Designing a minibinder against a bacterial peptidase M24 domain-containing protein

Target sequence: MRQIKTAQEVEEIKKGLTITISAFRFIKHYIIPGKKEIEVQAELERFIRYHGASNSAFETIVASGPNSSFPHHKAGERKLRMSEPVLIDFGVDYHGYKTDLTRVFFLGKITPAFRKIYNIVTRAHGLALRTIRPGVKISSIDKAARQYIKQSGYGGFFSHNLGHGVGREIHEEPHISEKEESLLKKGMVFTLEPAIYLPGKFGVRIEDMVLVREAGCEILSANLEK

Starting binder: MRSLFDPYPITIRKEGDLYIAIGEYYDDDGRLYVVKIIILDRRRRKARIITFYREDDGEISAPIEGELDEFYDDLLRFIEERRRR

Here is the predicted structure of the unmutated complex.
Amino acid sequence: MRQIKTAQEVEEIKKGLTITISAFRFIKHYIIPGKKEIEVQAELERFIRYHGASNSAFETIVASGPNSSFPHHKAGERKLRMSEPVLIDFGVDYHGYKTDLTRVFFLGKITPAFRKIYNIVTRAHGLALRTIRPGVKISSIDKAARQYIKQSGYGGFFSHNLGHGVGREIHEEPHISEKEESLLKKGMVFTLEPAIYLPGKFGVRIEDMVLVREAGCEILSANLEK
Amino acid sequence: MRSLFDPYPITIRKEGDLYIAIGEYYDDDGRLYVVKIIILDRRRRKARIITFYREDDGEISAPIEGELDEFYDDLLRFIEERRRR
Repeated sequence: MRQIKTAQEVEEIKKGLTITISAFRFIKHYIIPGKKEIEVQAELERFIRYHGASNSAFETIVASGPNSSFPHHKAGERKLRMSEPVLIDFGVDYHGYKTDLTRVFFLGKITPAFRKIYNIVTRAHGLALRTIRPGVKISSIDKAARQYIKQSGYGGFFSHNLGHGVGREIHEEPHISEKEESLLKKGMVFTLEPAIYLPGKFGVRIEDMVLVREAGCEILSANLEK
Repeated sequence: MRSLFDPYPITIRKEGDLYIAIGEYYDDDGRLYVVKIIILDRRRRKARIITFYREDDGEISAPIEGELDEFYDDLLRFIEERRRR
């Protein structure tokens, strides 16, 4: 089944993730105030092709400052500025297998408002991770992150599912959502991407790929620090 | 690796087994706002980057350090090409 990955398929995904993680590590030193979002996008796409990926997995998101409050912002002419976040969401297509990661960088001294939201999203991410094992109801994974964000006062600002399956397609089953009543199975690979988007201000999304193991999960992107 | 410095010129010095590459970035008003320093240690095969920003108050930030060891070979190639012109 496409949802259940073989060891060989996981190996290809991991190779794509090595390229993806290297790109994130490179780009954090490329971004400076004055670069346009579209320039950062172009540089990420150049990097992955030089390092063995056939293409990006989807249109690369580079969302600076207030643009980070739009989950699907298309990179544009806006220049990066000091004291603002830069949300970067991208992945590679490696031998037909897709990757999908998000990190948020902050240019300059981190503001208290940003740190607060970042910490809430990071905690929500960890709480959802703790629920992942074979046999759990998939909706409970989403609920763990979503309820924490709601309890923190930001329930109206997490406007999409917690995650989705990834493999040969960028969006596959399982859908990690409040309405998904099916049970999680060993060998499933999916994204875990809690977020808070504050319209007109900024947003935070932290996205990893996970693999369901015998008694928990493996964070496939664990080598990329948050 | 060119993109870490482009389009700005860089200064490259050799100090024994170290290459030191310095990039200076100026805003539209001609004010220095970012300095990047890459130190490539050929003996140990290590690469580090140190970045300084101009803060909102005009002061230069504390250094922001990073490791670029996984890009060592690319950086070495880039630096040696630039030293040859």

All structures and outcomes here are computed, from predicted complexes assessed at the interface, and none is measured.

The first step combines Y25R and E70A. The binder's Tyr25 packs against target Ile32, while its Glu70 hydrogen-bonds to and rests on target Ser22 and forms a salt bridge with Arg25. Binding after these changes is predicted to be much weaker, so the starting design remains the reference, meaning the best design so far. The variant has no reliable docked position. Alanine cannot make the glutamate's polar contacts, and arginine brings charge to a hydrophobic partner, so either could be responsible.

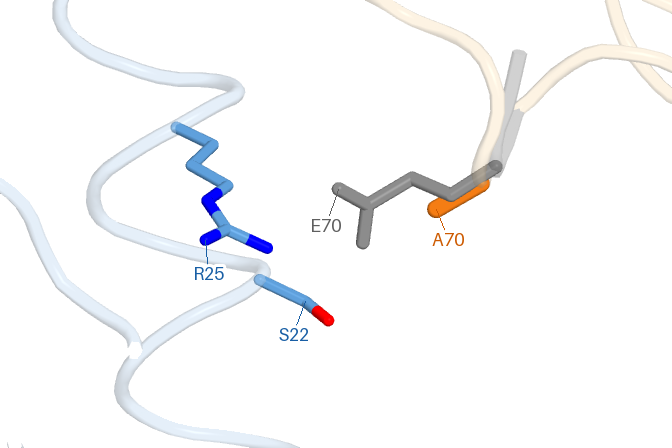
E70A beside target Ser22 and Arg25, with the old side chain in gray, the new one in orange and target residues in blue. The close-ups each come from a single predicted structure, whose polar contacts are dashed; some don't hold up in repeat predictions, and the text doesn't count them.

Next come L4Y and D6N, in the binder's N-terminal loop. Leu4 lies against target Phe26 and His29, and Asp6 has a backbone hydrogen bond with target Lys35. Against the reference, the pair is predicted to be far weaker, again with no convincing placement. Tyrosine may be too bulky here, or the aspartate's charge may matter near the lysine.

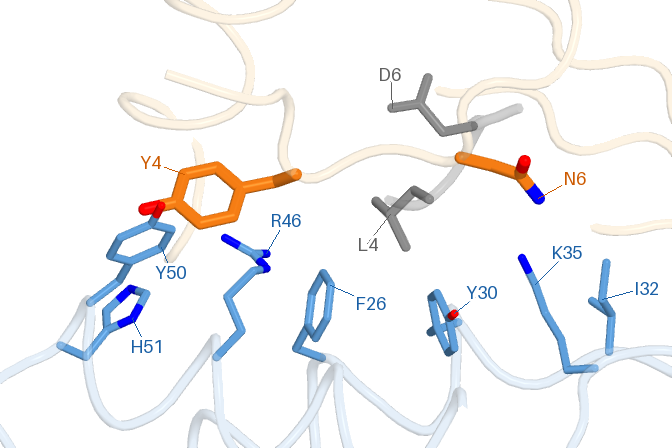
L4Y and D6N laid onto the earlier pose, with target residues including Phe26, Tyr30 and Lys35.

P63V changes a proline in the binder's fifth strand that has no consistent contact with the target. This is likely a better binder, and it becomes the reference. Valine makes no lasting contact either, so the interface offers no explanation. It does favor strands and restores a backbone NH, which may steady the binder's sheet.

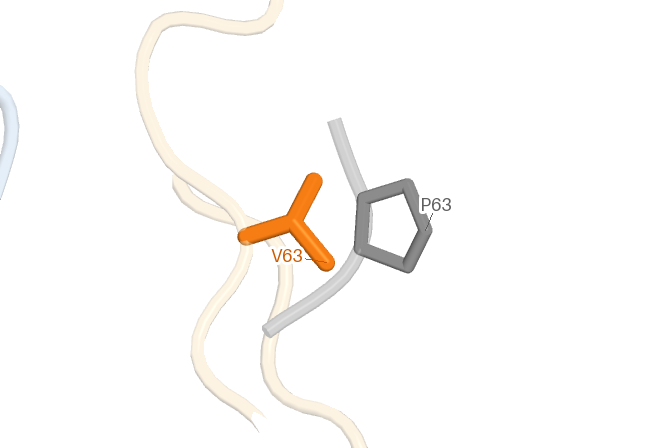
P63V, with no target residue near enough to be drawn.

The following step pairs Y8H with E70K. In the reference, binder Tyr8 leans on target Ile32, and Glu70 still engages target Ser22 and Arg25. Predicted binding is much weaker, and the model cannot place the variant with confidence. Lysine would face Arg25 with a like charge. Both replacements of Glu70 remove its acid, which suggests the salt bridge matters, though each comes with a second change near Ile32.

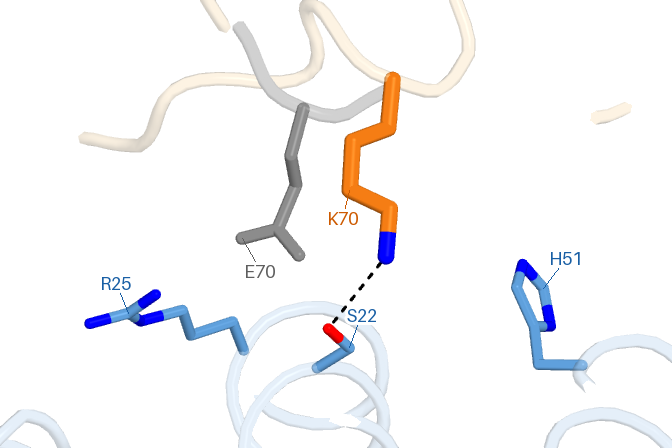
E70K with target Ser22, Arg25 and His51.

V34R alters a valine in the binder's third strand that only grazes target Ile32 and Pro33. Compared with the reference, it comes out far weaker in the prediction, and no dependable pose emerges. A long, charged side chain probably fits poorly against these nonpolar residues, however light the original contact.

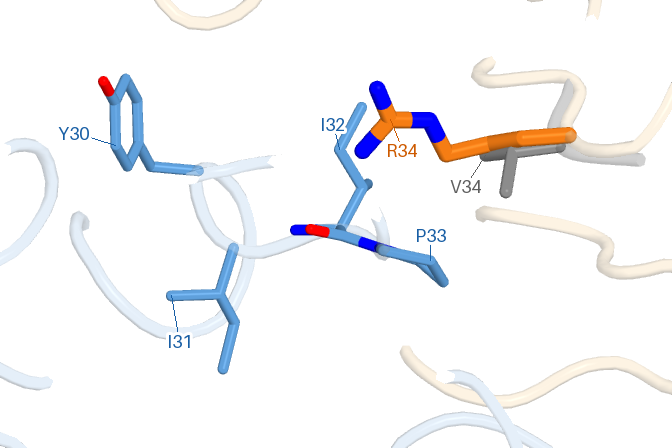
V34R laid onto the earlier pose, near target Tyr30, Ile31, Ile32 and Pro33.

E55D and L68W both fall in binder loops. Glu55 brushes target Met82, Ser83 and Lys109, and Leu68 just reaches target His29. Together they likely make a better binder, and both are carried forward. Asp55 has no regular partner, whereas Trp68 packs on target Phe26 and His29. Elsewhere, binder Thr51 gains a hydrogen bond to His29, Ile64 packs on that histidine, and Tyr53 reaches target Leu107. Binder Leu4 lets go of Phe26 and His29, and Ser3 of target Tyr30. The broad indole covering the target's rings is the plausible cause, but it is not tested alone.

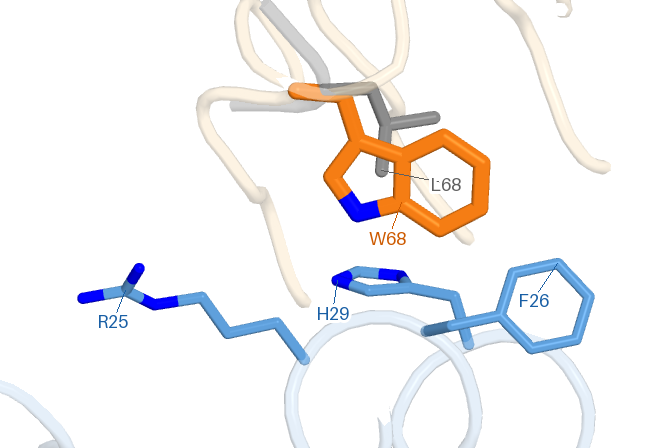
L68W with target Arg25, Phe26 and His29.

Y53M replaces a tyrosine in the binder's fourth strand that lies across target Met82, Leu107 and Gly108. Binding is predicted to be weaker, and tyrosine stays. Methionine keeps Met82 but turns to Ile32 in place of the other partners, and binder Thr51 loses its bond to target His29. A flat ring seems to span this patch better than a flexible chain.

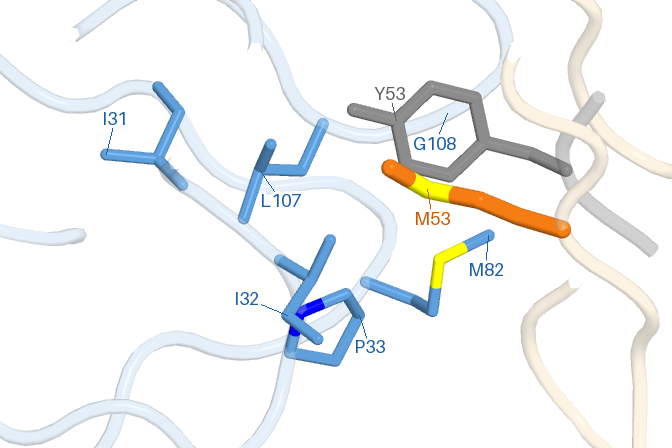
Y53M with target residues including Ile32, Met82, Leu107 and Gly108.

K36E and S61A are made together. Binder Lys36 hydrogen-bonds to the backbone of target His29, and Ser61 lightly touches target Gly108 and Lys109. Relative to the reference, the computed binding is weaker. The binder docks differently, with Glu36 salt-bridged to target Lys35 and Ala61 making no sustained contact. Glutamate cannot donate a hydrogen bond to a backbone carbonyl, and the new ion pair apparently does not make up for what is lost.

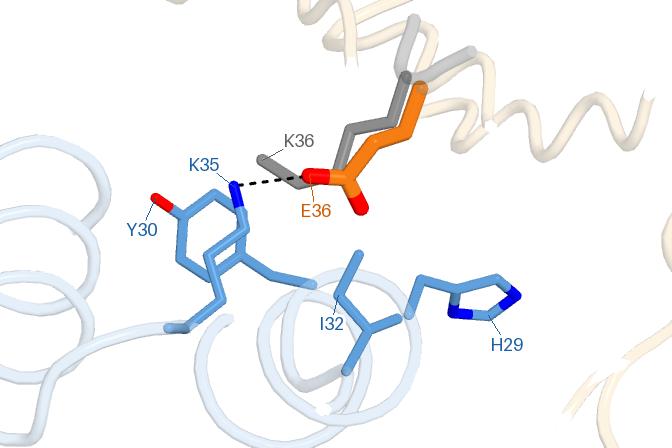
K36E, with the old binder laid onto the new pose, near target His29, Tyr30, Ile32 and Lys35.

Y33K changes a tyrosine in the binder's third strand that hydrogen-bonds to the backbone of target Pro33 and packs on Pro33 and Met82. The result is likely a poorer binder. Lysine only skims Met82, binder Val34 shifts from target Ile32 to Pro33, and the bond from binder Thr51 to target His29 disappears. The site appears to suit a ring with a polar tip.

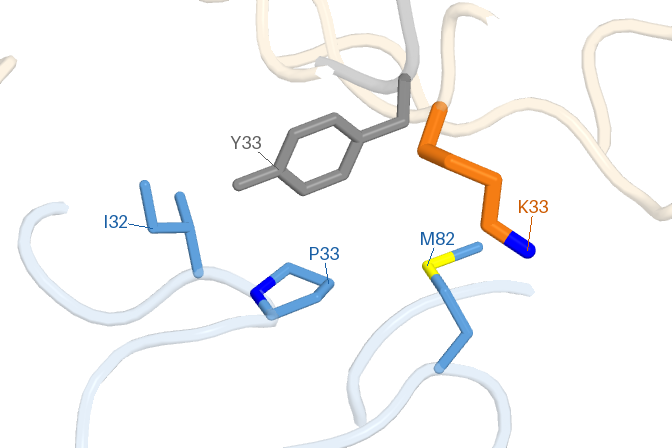
Y33K with target Ile32, Pro33 and Met82.

G66D adds a side chain in the binder's fifth strand, where glycine scarcely meets target His29. Binding after this change is predicted to be stronger, and the variant becomes the reference. Asp66 packs against target Lys28, forms a salt bridge with it and hydrogen-bonds to His29. These contacts presumably outweigh any repulsion from nearby target Glu225.

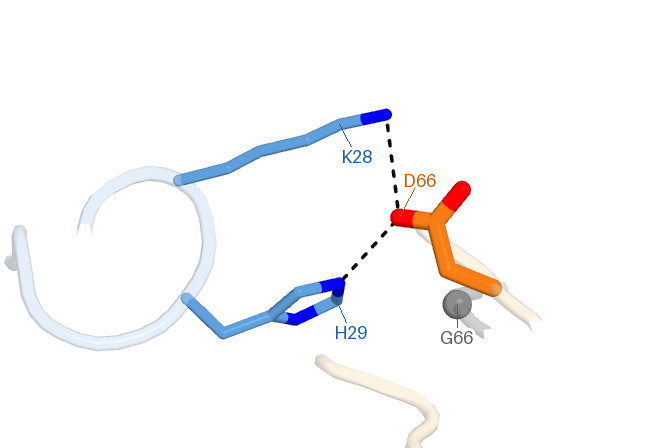
G66D with target Lys28 and His29.

K36Y and S61R return to binder Lys36, bonded to the target's His29 backbone, and Ser61, on the fringe of target Gly108 and Lys109. Set against the reference, predicted binding is far weaker. The pose shifts, Tyr36 settles on target Ile32, and Arg61 finds no stable partner. As with glutamate, the lysine's backbone bond is gone, so it may help set the binder's position, although Ser61 changes in both variants too.

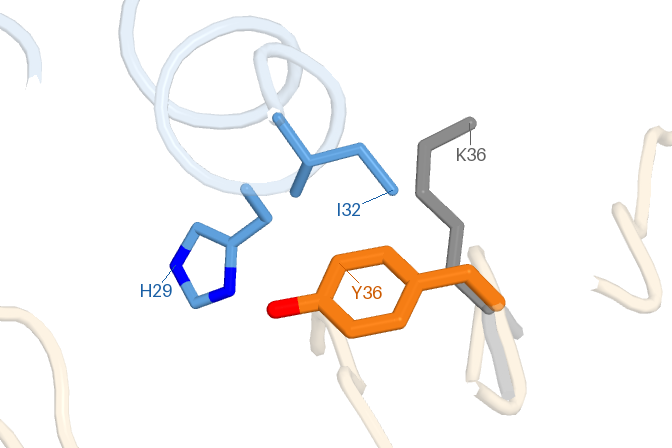
K36Y, with the old binder laid onto the new pose, near target His29 and Ile32.

F71M replaces a binder loop phenylalanine nestled against target Arg25, Phe26 and Phe47. This is likely a much poorer binder, and its docking is uncertain. Methionine is also hydrophobic, so the shape and rigidity of the phenyl ring probably matter among these aromatic neighbors.

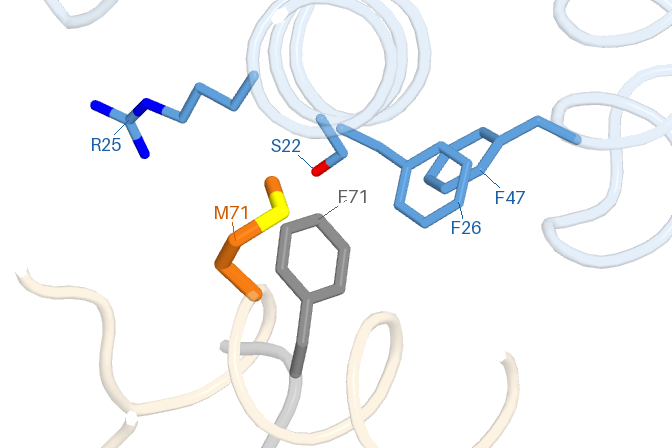
F71M with target Ser22, Arg25, Phe26 and Phe47.

M1I with F71Y changes that same phenylalanine along with binder Met1, which packs on target Phe26. Binding is predicted to be much weaker. Ile1 hardly reaches Phe26. Tyr71 keeps Phe47 and hydrogen-bonds to the backbone of target Ser22, but no longer packs on Arg25 or Phe26, and binder Glu70 stops packing on Ser22. The hydroxyl may pull the ring out of place, though the shorter reach at position 1 could also contribute.

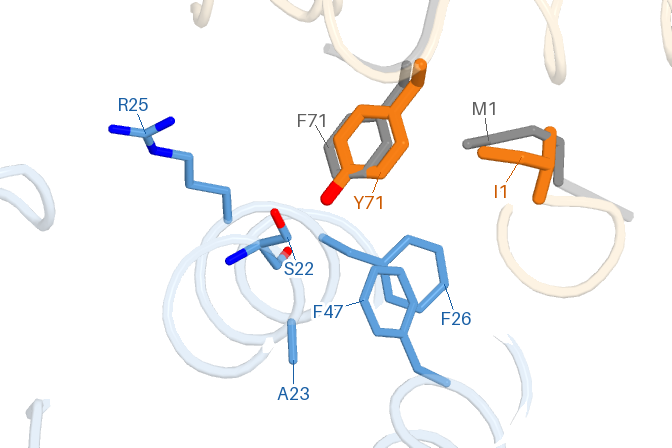
F71Y and M1I with target residues including Ser22, Arg25, Phe26 and Phe47.

S3H changes the binder serine that hydrogen-bonds to target Glu43. Versus the reference, it is computed to be far weaker. Histidine holds no steady contact, and binder Ile64 comes away from target Lys28. The small hydroxyl probably meets the carboxylate at a distance and angle that imidazole cannot match.

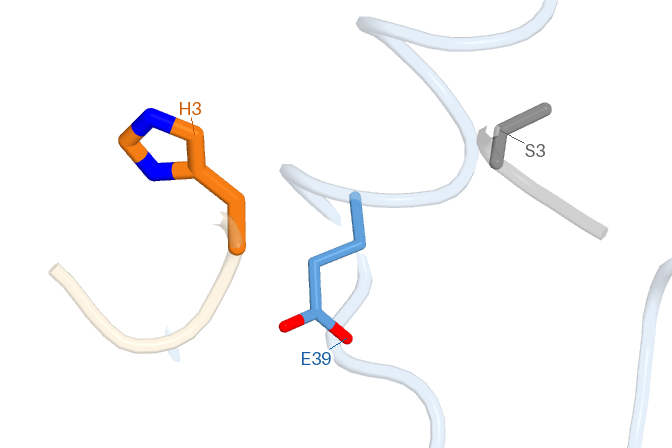
S3H, with the old binder laid onto the new pose, near target Glu39.

T51K and I64S lie in the binder's fourth and fifth strands. Thr51 hydrogen-bonds to target His29, and Ile64 packs on target Lys28 and His29. The pair likely gives a better binder, and both are kept. Lys51 lies along His29 and hydrogen-bonds to the backbone of target Lys28 and Ile31, while Ser64 retains only glancing contact. Binder Lys36 adds a bond to the target's Tyr30 backbone, Asp66 packs on His29, and Tyr33 on target Met82. The lysine's amine probably suits the exposed carbonyls where this target helix ends, and serine may make room for it, but their effects cannot be separated.

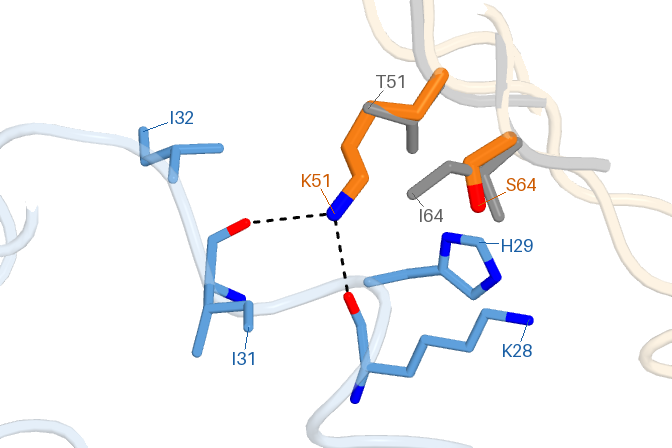
T51K and I64S with target Lys28, His29, Ile31 and Ile32.

The best design overall carries T51K, E55D, P63V, I64S, G66D and L68W. It has a confidently modelled interface and is predicted to bind far better than the starting design.

Final binder: MRSLFDPYPITIRKEGDLYIAIGEYYDDDGRLYVVKIIILDRRRRKARIIKFYRDDDGEISAVSEDEWDEFYDDLLRFIEERRRR

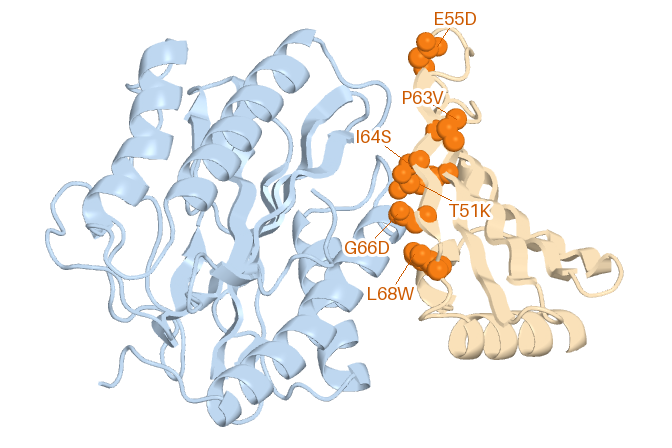
The final complex, with the target in pale blue, the binder in pale orange and the side chains that differ from the start as orange spheres.

The predictions favor a binder that wraps the target helix running from Ser22 to Tyr30 and the loop after it. The target's Phe26, His29 and Phe47 take aromatic packing, from binder Phe71 and Trp68, supported by Met1 and Leu4. Target Arg25 and Lys28 suit acids at binder positions 70 and 66, while the target backbone from Lys28 to Ile31 suits lysines at 36 and 51. Binder Tyr25, Tyr33, Val34 and Tyr53 cover the nonpolar surface of target Ile32, Pro33, Met82 and Leu107, and a small hydroxyl at binder position 3 meets target Glu43. Away from the contacts, valine is preferred to proline at binder position 63.

The changes to avoid, by these predictions, are positive charge at binder positions 33 and 34, methionine in place of the rings at 53 and 71, and histidine at 3. Removing Glu70 or Lys36, or adding a hydroxyl to Phe71, also looks unfavorable, though that evidence comes only from paired changes.